# Designing a minibinder for an archaeal DUF504 protein

The target is a DUF504 domain-containing protein from Archaea, possibly represented here by a single domain.

Target sequence: MAELKGKSVRSVINRVLWDHSMSPEDFKAVYADRFEGSCKEFSLADVERIEGSFIILKSGTLIPLHRIRKIYDAKTGETMISR

Starting binder, 94 residues: SEEERERRKLKDEAIKLIKELAGYAKKFLKAAKGGDKAEYYRREGRLLLKIAKYLLRVVNDASDADNIEEIRLVIEFAKNFVKRKKLEVEEIEQ

Here is the predicted structure of the unmutated complex.
């Protein structure tokens, strides 16, 4: 069963990116920005790839996986990661 | 303290790695002047610079909370990234 509760941030993002039933533009991630001391948001459609313990956005922005606080489906309201 | 010594060691290691990242970035950006892979080399060269800048920001961050742990994380990431790019640079230079 493809239950996402208790799954890692890496596995949730990877599933959203390659699962044909999912549209990455519908999913949002919230992360704690170390340098500005605030939470920021990005669409999973903006993800270029995950490399090691980092998310690389198409813009070139680097986000450590451990700083992700929430991932949710903006169309349905379903939360996939919350911490 | 032991934490201050470890932080200094990590900062020294990070500075060496920043120079290495910048050096590979220069080679990729030079290779981006022409050919079928020019856009790829430009993008990867710019990414190497962004990794170097990120590492520099982390080691210069005055915050003490997760600083040592994040420095280690970024160094590990950058080392593995450079390792993969080293093979590409060797192909460019042959």
């Amino acid at each position: 069963m493809a239950e996402l509760k208790g799954k890692s941030v890496r596995s949730v993002i990877n599933r959203v990116l390659w699962d044909h039933s999912m549209s990455p533009e519908d999913f949002k991630a919230v992360y704690a920005d170390r340098f500005e001391g605030s939470c920021k948001e990005f669409s999973l459609a903006d993800v270029e790839r995950i490399e090691g313990s980092f998310i690389i956005l198409k813009s070139g922005t680097l986000i450590p996986l451990h700083r992700i606080r929430k991932i949710y489906d903006a169309k349905t309201g379903e939360t996939m990661i919350s911490r | 303290s032991e934490e201050e010594r470890e932080r200094r060691k990590l900062k020294d290691e990070a500075i060496k790695l920043i120079k290495e990242l910048a050096g590979y970035a220069k080679k990729f950006l030079k290779a981006a002047k022409g050919g079928d892979k020019a856009e790829y080399y430009r993008r990867e060269g710019r990414l190497l610079l962004k990794i170097a800048k990120y590492l520099l920001r982390v080691v210069n961050d005055a915050s003490d909370a997760d600083n040592i742990e994040e420095i280690r994380l970024v160094i590990e990431f950058a080392k593995n990234f450079v390792k993969r790019k080293k093979l590409e640079v060797e192909e460019i230079e042959q």

The target's site centres on strands bearing hydrophobic Phe54, Ile56, Leu62 and Pro64, alongside charged Glu48, Arg49 and Glu51. A target loop adds Arg34 and Phe35, and a helix adds His66 and Arg67.

All structures and outcomes here reflect a computer model's picture of the interface, not laboratory measurements. Each variant is built on and compared with the current lead, initially the starting binder. From here on, residues belong to the binder unless marked as the target's.

## p.Leu47Glu, p.Glu70Ile, p.Val74Trp, p.Phe81Tyr

What do these edits across helices 2 and 3 do?

Prediction: They strongly destabilize the complex, leaving no reliable pose. Leu47 and Val74 originally touch target Ile56 and Phe54, and Glu70 pairs with target Arg34 and Arg67. Mismatched charge or bulk may be responsible, but no edit is isolated.

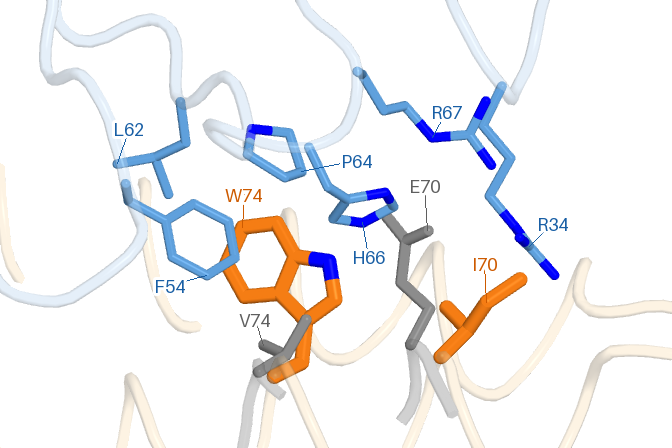
p.Val74Trp and p.Glu70Ile on the earlier pose near target Arg34, Phe54 and Arg67, with old side chains gray, new ones orange and target residues blue. Only one of the repeated predictions is pictured each time, with dashes for its possible hydrogen bonds; the text counts only contacts that most of the models share.

## p.Glu44Asp, p.Tyr54Val, p.Arg57Ile, p.Phe77Tyr

How do shorter helix 2 side chains fare with an added hydroxyl on helix 3?

Prediction: The complex is greatly destabilized, and its arrangement becomes uncertain. In the current lead, Tyr54 and Phe77 both cover target Phe54 and Leu62, so altering both may disrupt the hydrophobic centre.

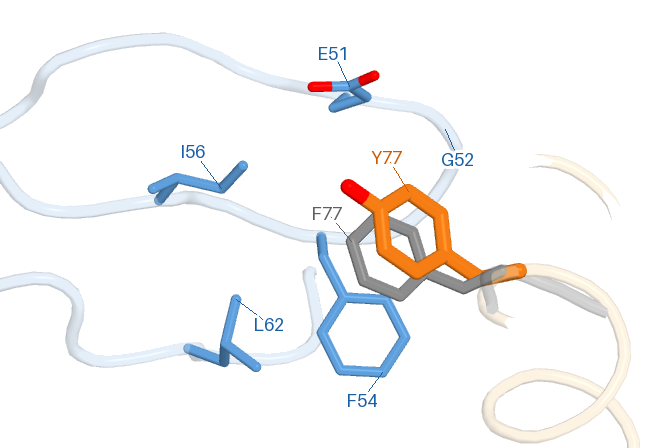
p.Phe77Tyr on the earlier pose, near target Glu51, Phe54 and Leu62.

## p.Ser63Gln, p.Phe77Arg, p.Phe81Thr, p.Arg84Met

What follows from editing the loop and helix 3 together?

Prediction: Severe destabilization follows, with no dependable placement. The set removes two rings resting against target Glu51 and Arg84's salt bridge to it; any of these losses could matter.

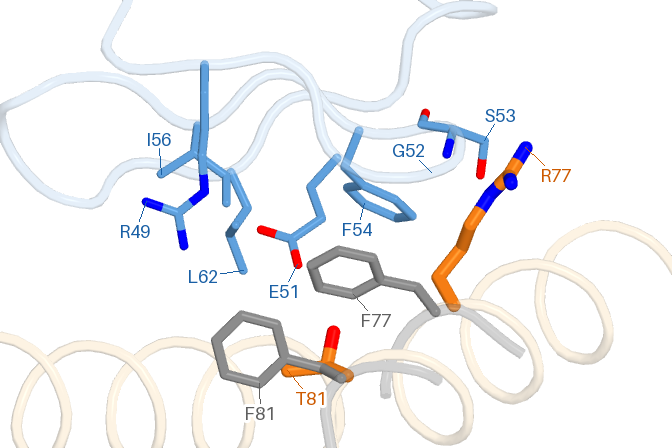
p.Phe77Arg and p.Phe81Thr on the earlier pose, near target Glu51 and Phe54.

## p.Arg57Trp, p.Val58Phe, p.Glu70Trp, p.Phe81Arg

How does the complex respond to three new aromatics and an arginine?

Prediction: It is destabilized. The binder shifts, and positions 54, 57 and 58 on helix 2 lose target Phe35. Trp70 trades salt bridges for packing, while Arg81 pairs with target Glu51 but approaches the like charge of target Arg49.

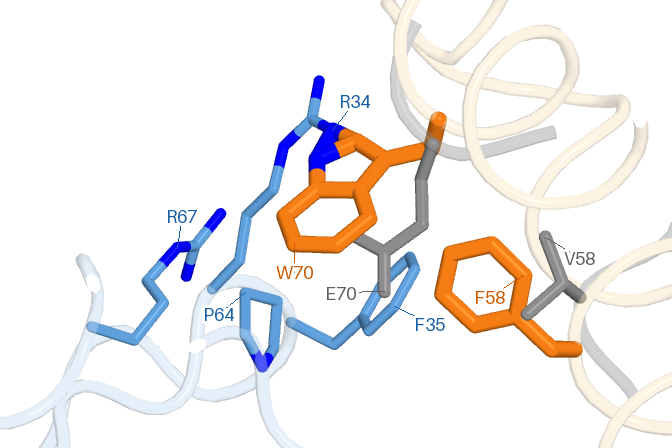
p.Glu70Trp and p.Val58Phe near target Arg34, Phe35 and Arg67, with the old binder laid onto the new pose.

## p.Phe81Glu

What if an acid replaces this helix 3 ring?

Prediction: The edit destabilizes the complex. Phe81 lies against target Glu51, whereas Glu81 puts a negative charge beside that acid. Repulsion probably takes the place of useful packing.

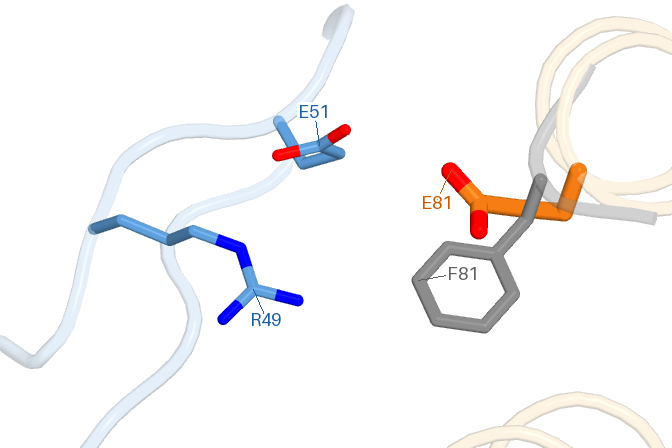
p.Phe81Glu beside target Arg49 and Glu51.

## p.Asn67Gln

Does a longer amide early in helix 3 matter?

Prediction: Stability is essentially unchanged, and the edit is not kept. Either amide only grazes target Arg34. Glu70 loses its salt bridge to that arginine without evident cost.

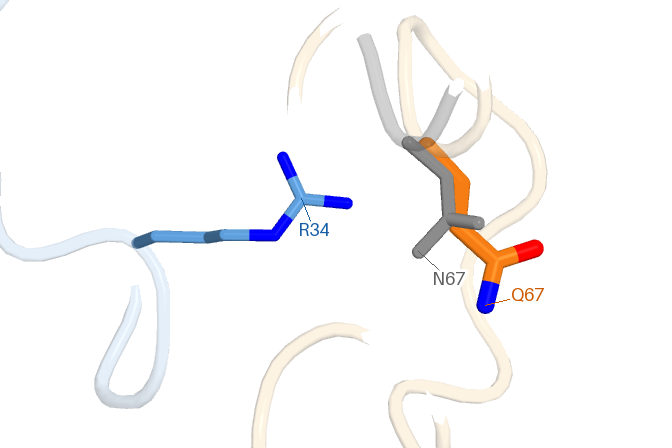
p.Asn67Gln beside target Arg34.

## p.Arg57Glu, p.Val58Ile, p.Asn67Asp, p.Leu73Glu

What comes of adding three acids and an isoleucine?

Prediction: Together they destabilize the complex. Asp67 gains a salt bridge to target Arg34, but position 58 leaves target Phe35 and Tyr54 loses target Leu62. On helix 3, Glu73 gives up leucine's light contact with target Phe54. Lost hydrophobic contact may outweigh the new pairing.

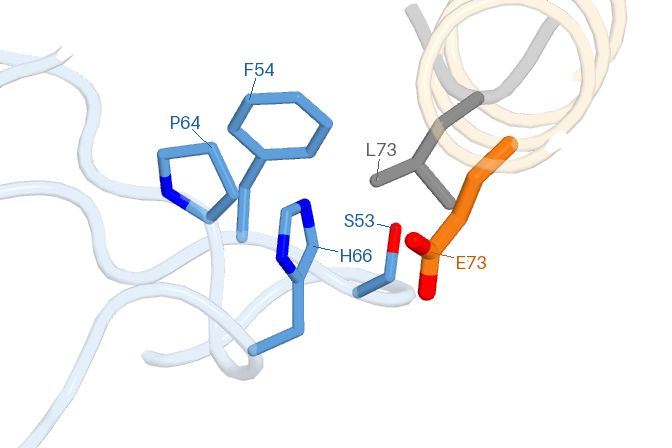
p.Leu73Glu near target Phe54, Pro64 and His66.

## p.Glu44Gln, p.Arg57Ile, p.Val58Ala, p.Ser63Gly

What happens when two charges go and two side chains shrink?

Prediction: This variant destabilizes the complex. Neutral Gln44 loses the salt bridge to target Arg49. Ile57 still meets target Phe35, but Ala58 does not, and Tyr54 exchanges target Leu62 for target Arg34. The individual costs cannot be separated.

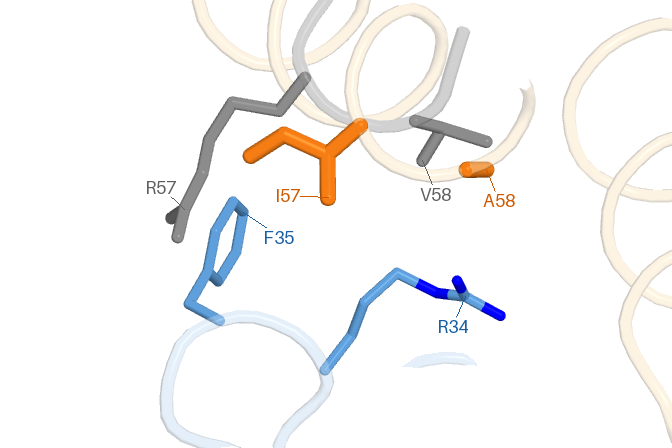
p.Arg57Ile and p.Val58Ala beside target Arg34 and Phe35.

## p.Lys50Glu, p.Ser63Pro, p.Glu70Asp, p.Phe77Leu

How does a helix 2 charge reversal combine with a loop proline and two smaller helix 3 residues?

Prediction: The combination stabilizes the complex and becomes the current lead. Asp70 keeps the salt bridge to target Arg67, leaves target Arg34 and hydrogen-bonds to target His66. Glu50 still rests on target Gly60, and Leu77 retains target Glu51 and Phe54.

Pro63 has no lasting contact but may stiffen the loop, where Asp61 gains packing and Ala62 a backbone hydrogen bond, both with target Arg34. No single edit can take the credit.

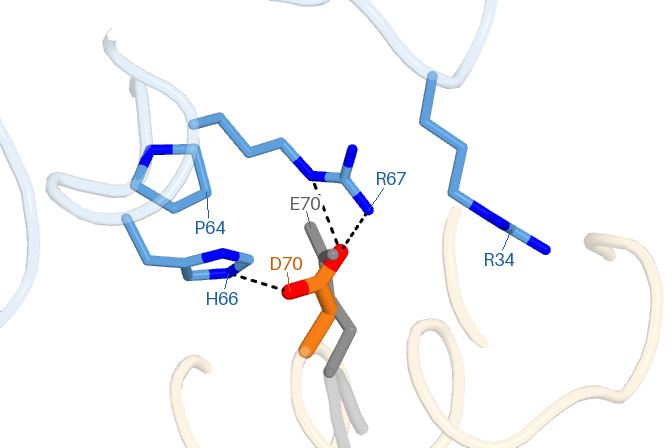
p.Glu70Asp among target Arg34, His66 and Arg67.

## p.Leu73Tyr

What does a ring do at this helix 3 position?

Prediction: It sharply destabilizes the complex. Leu73 sits against target Ser53 and Phe54; tyrosine, perhaps too bulky for that space, meets target His66 instead. Asp61, Ala62 and Asp64 each lose an interaction with target Arg34, although Asp70 gains one.

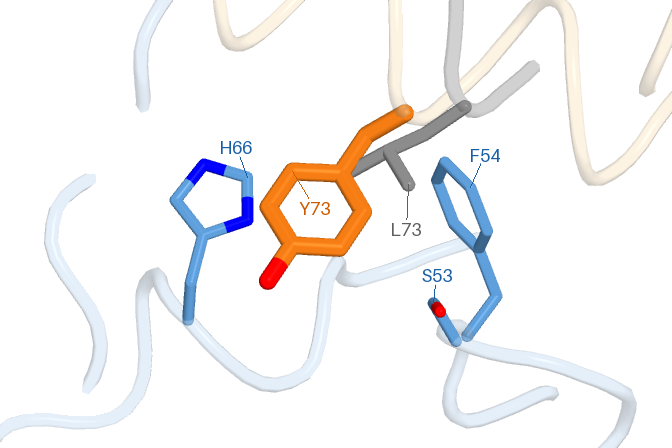
p.Leu73Tyr near target Ser53, Phe54 and His66.

## p.Asp61Leu

What if this loop acid turns hydrophobic?

Prediction: The complex is destabilized. Leucine touches target Arg34 and Phe35 but cannot reproduce aspartate's salt bridge to the arginine. Ala62's hydrogen bond and Ile51's contact with target Leu62 also vanish, suggesting that the charge pair helps seat the binder.

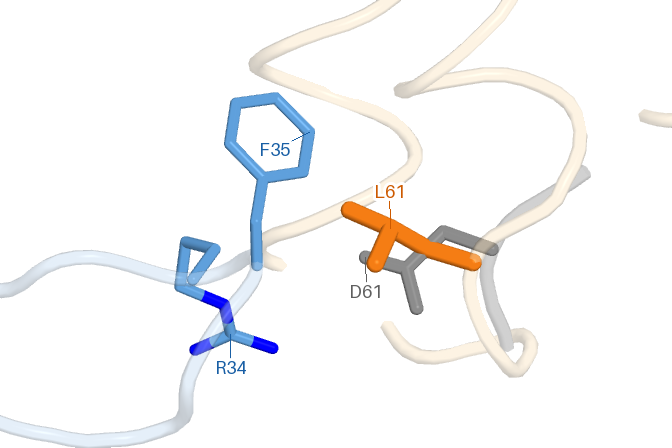
p.Asp61Leu beside target Arg34 and Phe35.

## p.Asn67Tyr

How does an aromatic fare early in helix 3?

Prediction: Tyrosine stabilizes the complex and joins the current lead. Like asparagine, it only brushes target Arg34, so its own contacts do not explain the gain. The effect may be indirect: Asp66 now pairs with target Arg67, Asp70 pairs with target Arg34, and Glu69 leans on target His66.

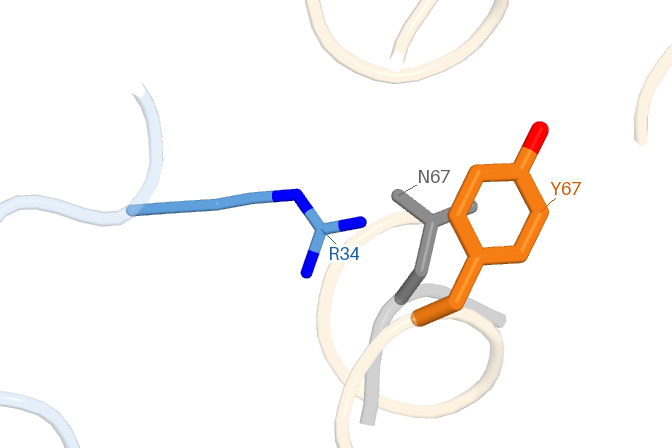
p.Asn67Tyr beside target Arg34.

## p.Glu50Arg

What does reversing this helix 2 charge do?

Prediction: The reversal strongly destabilizes the complex. Position 50 moves from target Gly60 to target Ser59, and both Tyr54 and Val74 lose target Phe54. Despite new packing by Leu77 and Phe81, the longer, positive side chain seems to unsettle the hydrophobic centre.

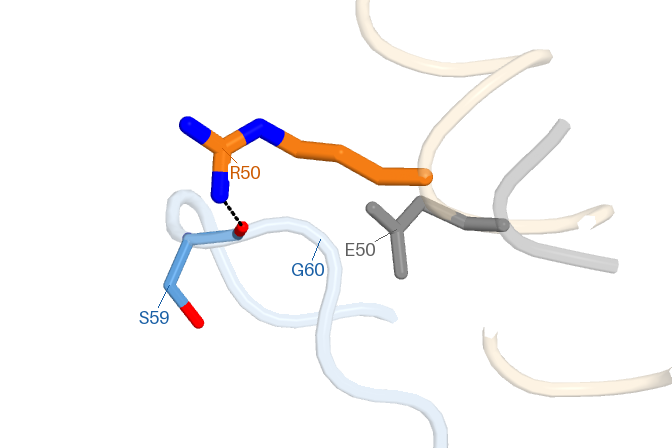
p.Glu50Arg beside target Ser59 and Gly60.

## p.Arg57Lys, p.Ala62Pro, p.Asp70Glu, p.Leu73Glu

What results from editing both helices and their connecting loop?

Prediction: A large destabilization results. Pro62 loses the backbone hydrogen bond to target Arg34, while Asp66 and Glu69 lose their contacts with the target helix. Glu70 keeps both salt bridges and Glu73 hydrogen-bonds to target His66, apparently without compensating.

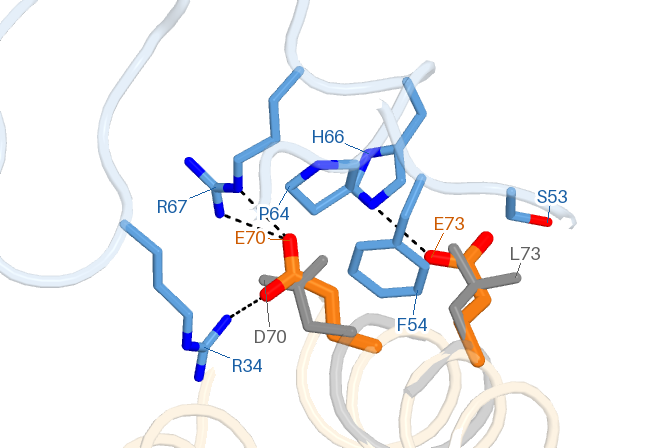
p.Asp70Glu and p.Leu73Glu near target Arg34, Phe54, His66 and Arg67.

## p.Ala62Asn

Does a polar side chain at this loop position matter?

Prediction: Stability stays about level, and alanine is retained. The hydrogen bond to target Arg34 survives, presumably because it comes from the backbone.

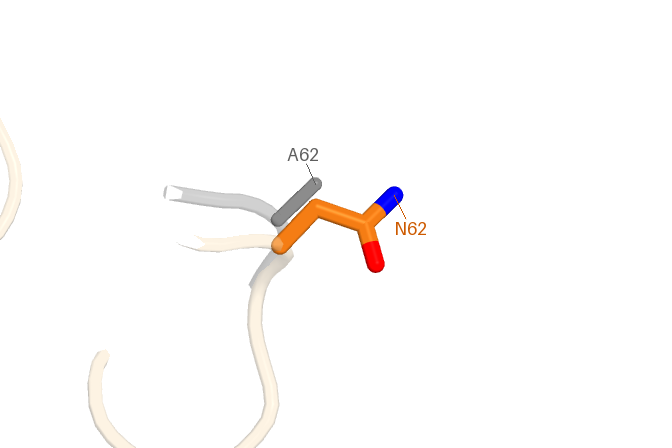
p.Ala62Asn, with no target residue near enough to draw.

## p.Leu87Lys

What does a positive charge do late in helix 3?

Prediction: It makes no appreciable difference, so leucine stays. Neither residue holds a contact with the target, which likely explains the tolerance.

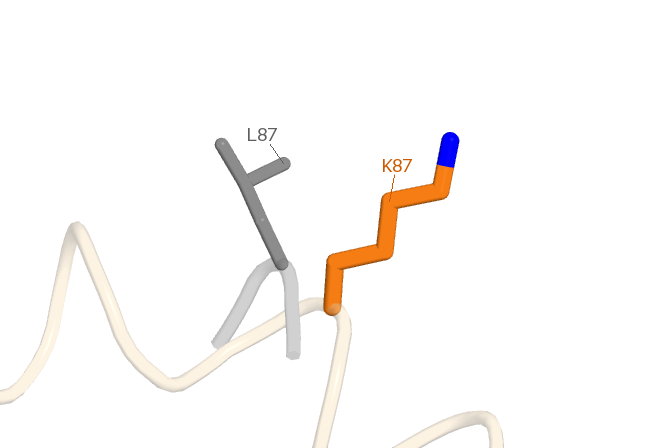
p.Leu87Lys, with no target residue within drawing range.

## p.Leu77Tyr

How does tyrosine fare midway along helix 3?

Prediction: It severely destabilizes the complex, and no trustworthy pose emerges. Leu77 fits against target Glu51 and Phe54. Since phenylalanine is accommodated in the starting binder, the trouble may be the added hydroxyl more than the ring.

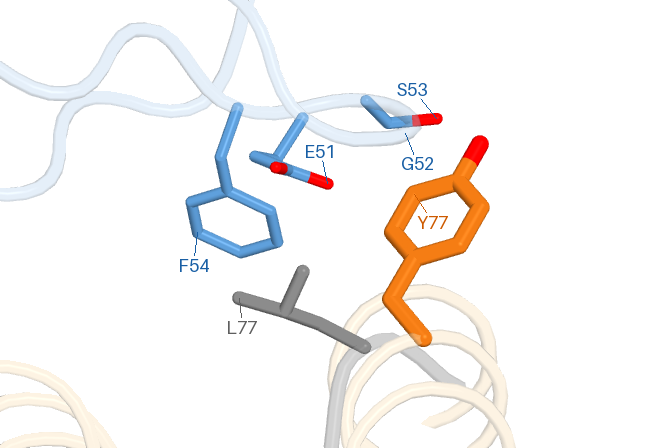
p.Leu77Tyr on the earlier pose, near target Glu51 and Phe54.

## p.Glu50Lys, p.Arg57Gln, p.Val58Trp, p.Arg84Lys

What happens when Lys50 returns with three other edits?

Prediction: The complex is greatly destabilized. Lys84 preserves the salt bridge to target Glu51, but the binder shifts and Lys50 meets target Ser59. Positions 57 and 58 leave target Phe35, and Tyr54 loses the target's Phe35, Phe54 and Pro64. Tryptophan's bulk or the charge reversal could contribute.

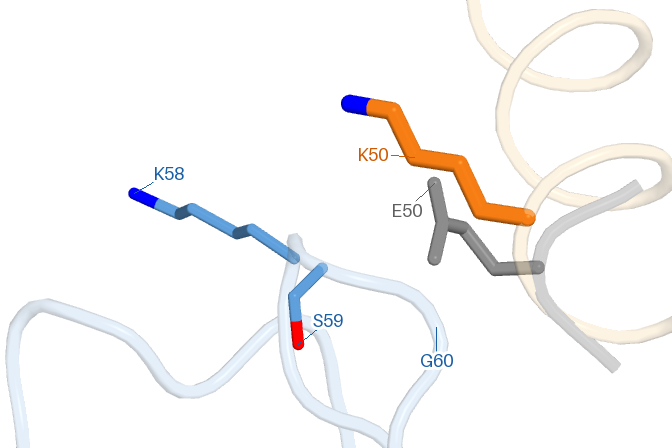
p.Glu50Lys near target Lys58, Ser59 and Gly60, with the old binder laid onto the new pose.

## p.Tyr54Trp, p.Arg57Ser, p.Leu73Asn, p.Leu77Trp

What is the effect of two tryptophans and two small polar residues?

Prediction: They strongly destabilize the complex, leaving its geometry unresolved. Tyr54, Leu73 and Leu77 all touch target Phe54 in the current lead, so crowding and lost hydrophobic contact there are both plausible causes.

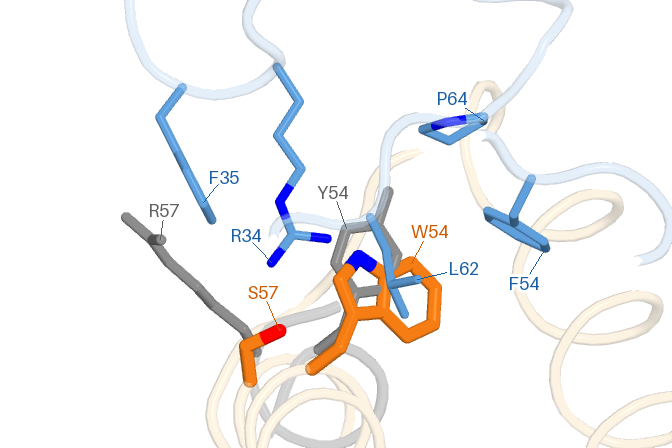
p.Tyr54Trp and p.Arg57Ser near target Phe35, Phe54 and Leu62.

## What this target wants from a binder

The best design by prediction carries p.Lys50Glu, p.Ser63Pro, p.Asn67Tyr, p.Glu70Asp and p.Phe77Leu. Together these are predicted to stabilize the complex relative to the start, with a confidently modelled interface.

Final sequence: SEEERERRKLKDEAIKLIKELAGYAKKFLKAAKGGDKAEYYRREGRLLLEIAKYLLRVVNDAPDADYIEDIRLVIELAKNFVKRKKLEVEEIEQ

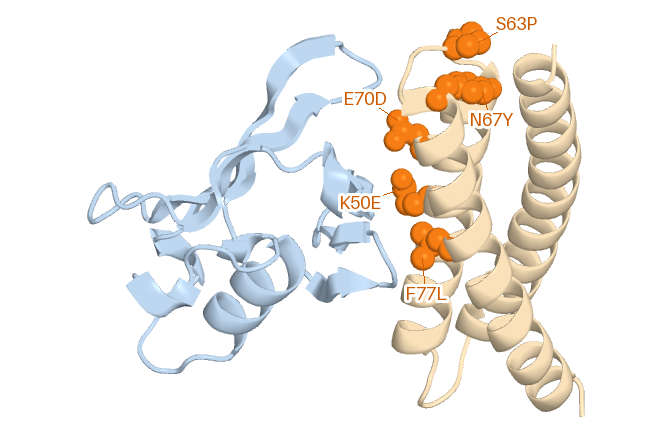
The whole final complex, with the target pale blue, the binder pale orange and side chains that differ from the start as orange spheres.

The predictions favor a closely fitted hydrophobic centre. Tyr54, Leu73, Val74 and Leu77 surround target Phe54; Leu47 and Ile51 cover target Ile56 and Leu62; and Tyr54, Arg57 and Val58 meet target Phe35.

Around it, they favor complementary charges: acids at 61, 64, 66 and 70 for target Arg34 and Arg67, Glu44 for target Arg49, and Arg84, with Phe81 packing alongside, for target Glu51. Glutamate is preferred over arginine at 50, and tyrosine over asparagine at 67. Position 62 contributes through its backbone and accepts alanine or asparagine.

Single edits argue against tyrosine at 73 or 77, arginine at 50, leucine at 61 and glutamate at 81. Large aromatics at 58 and proline at 62 also look unfavorable, though that evidence comes only from combined edits.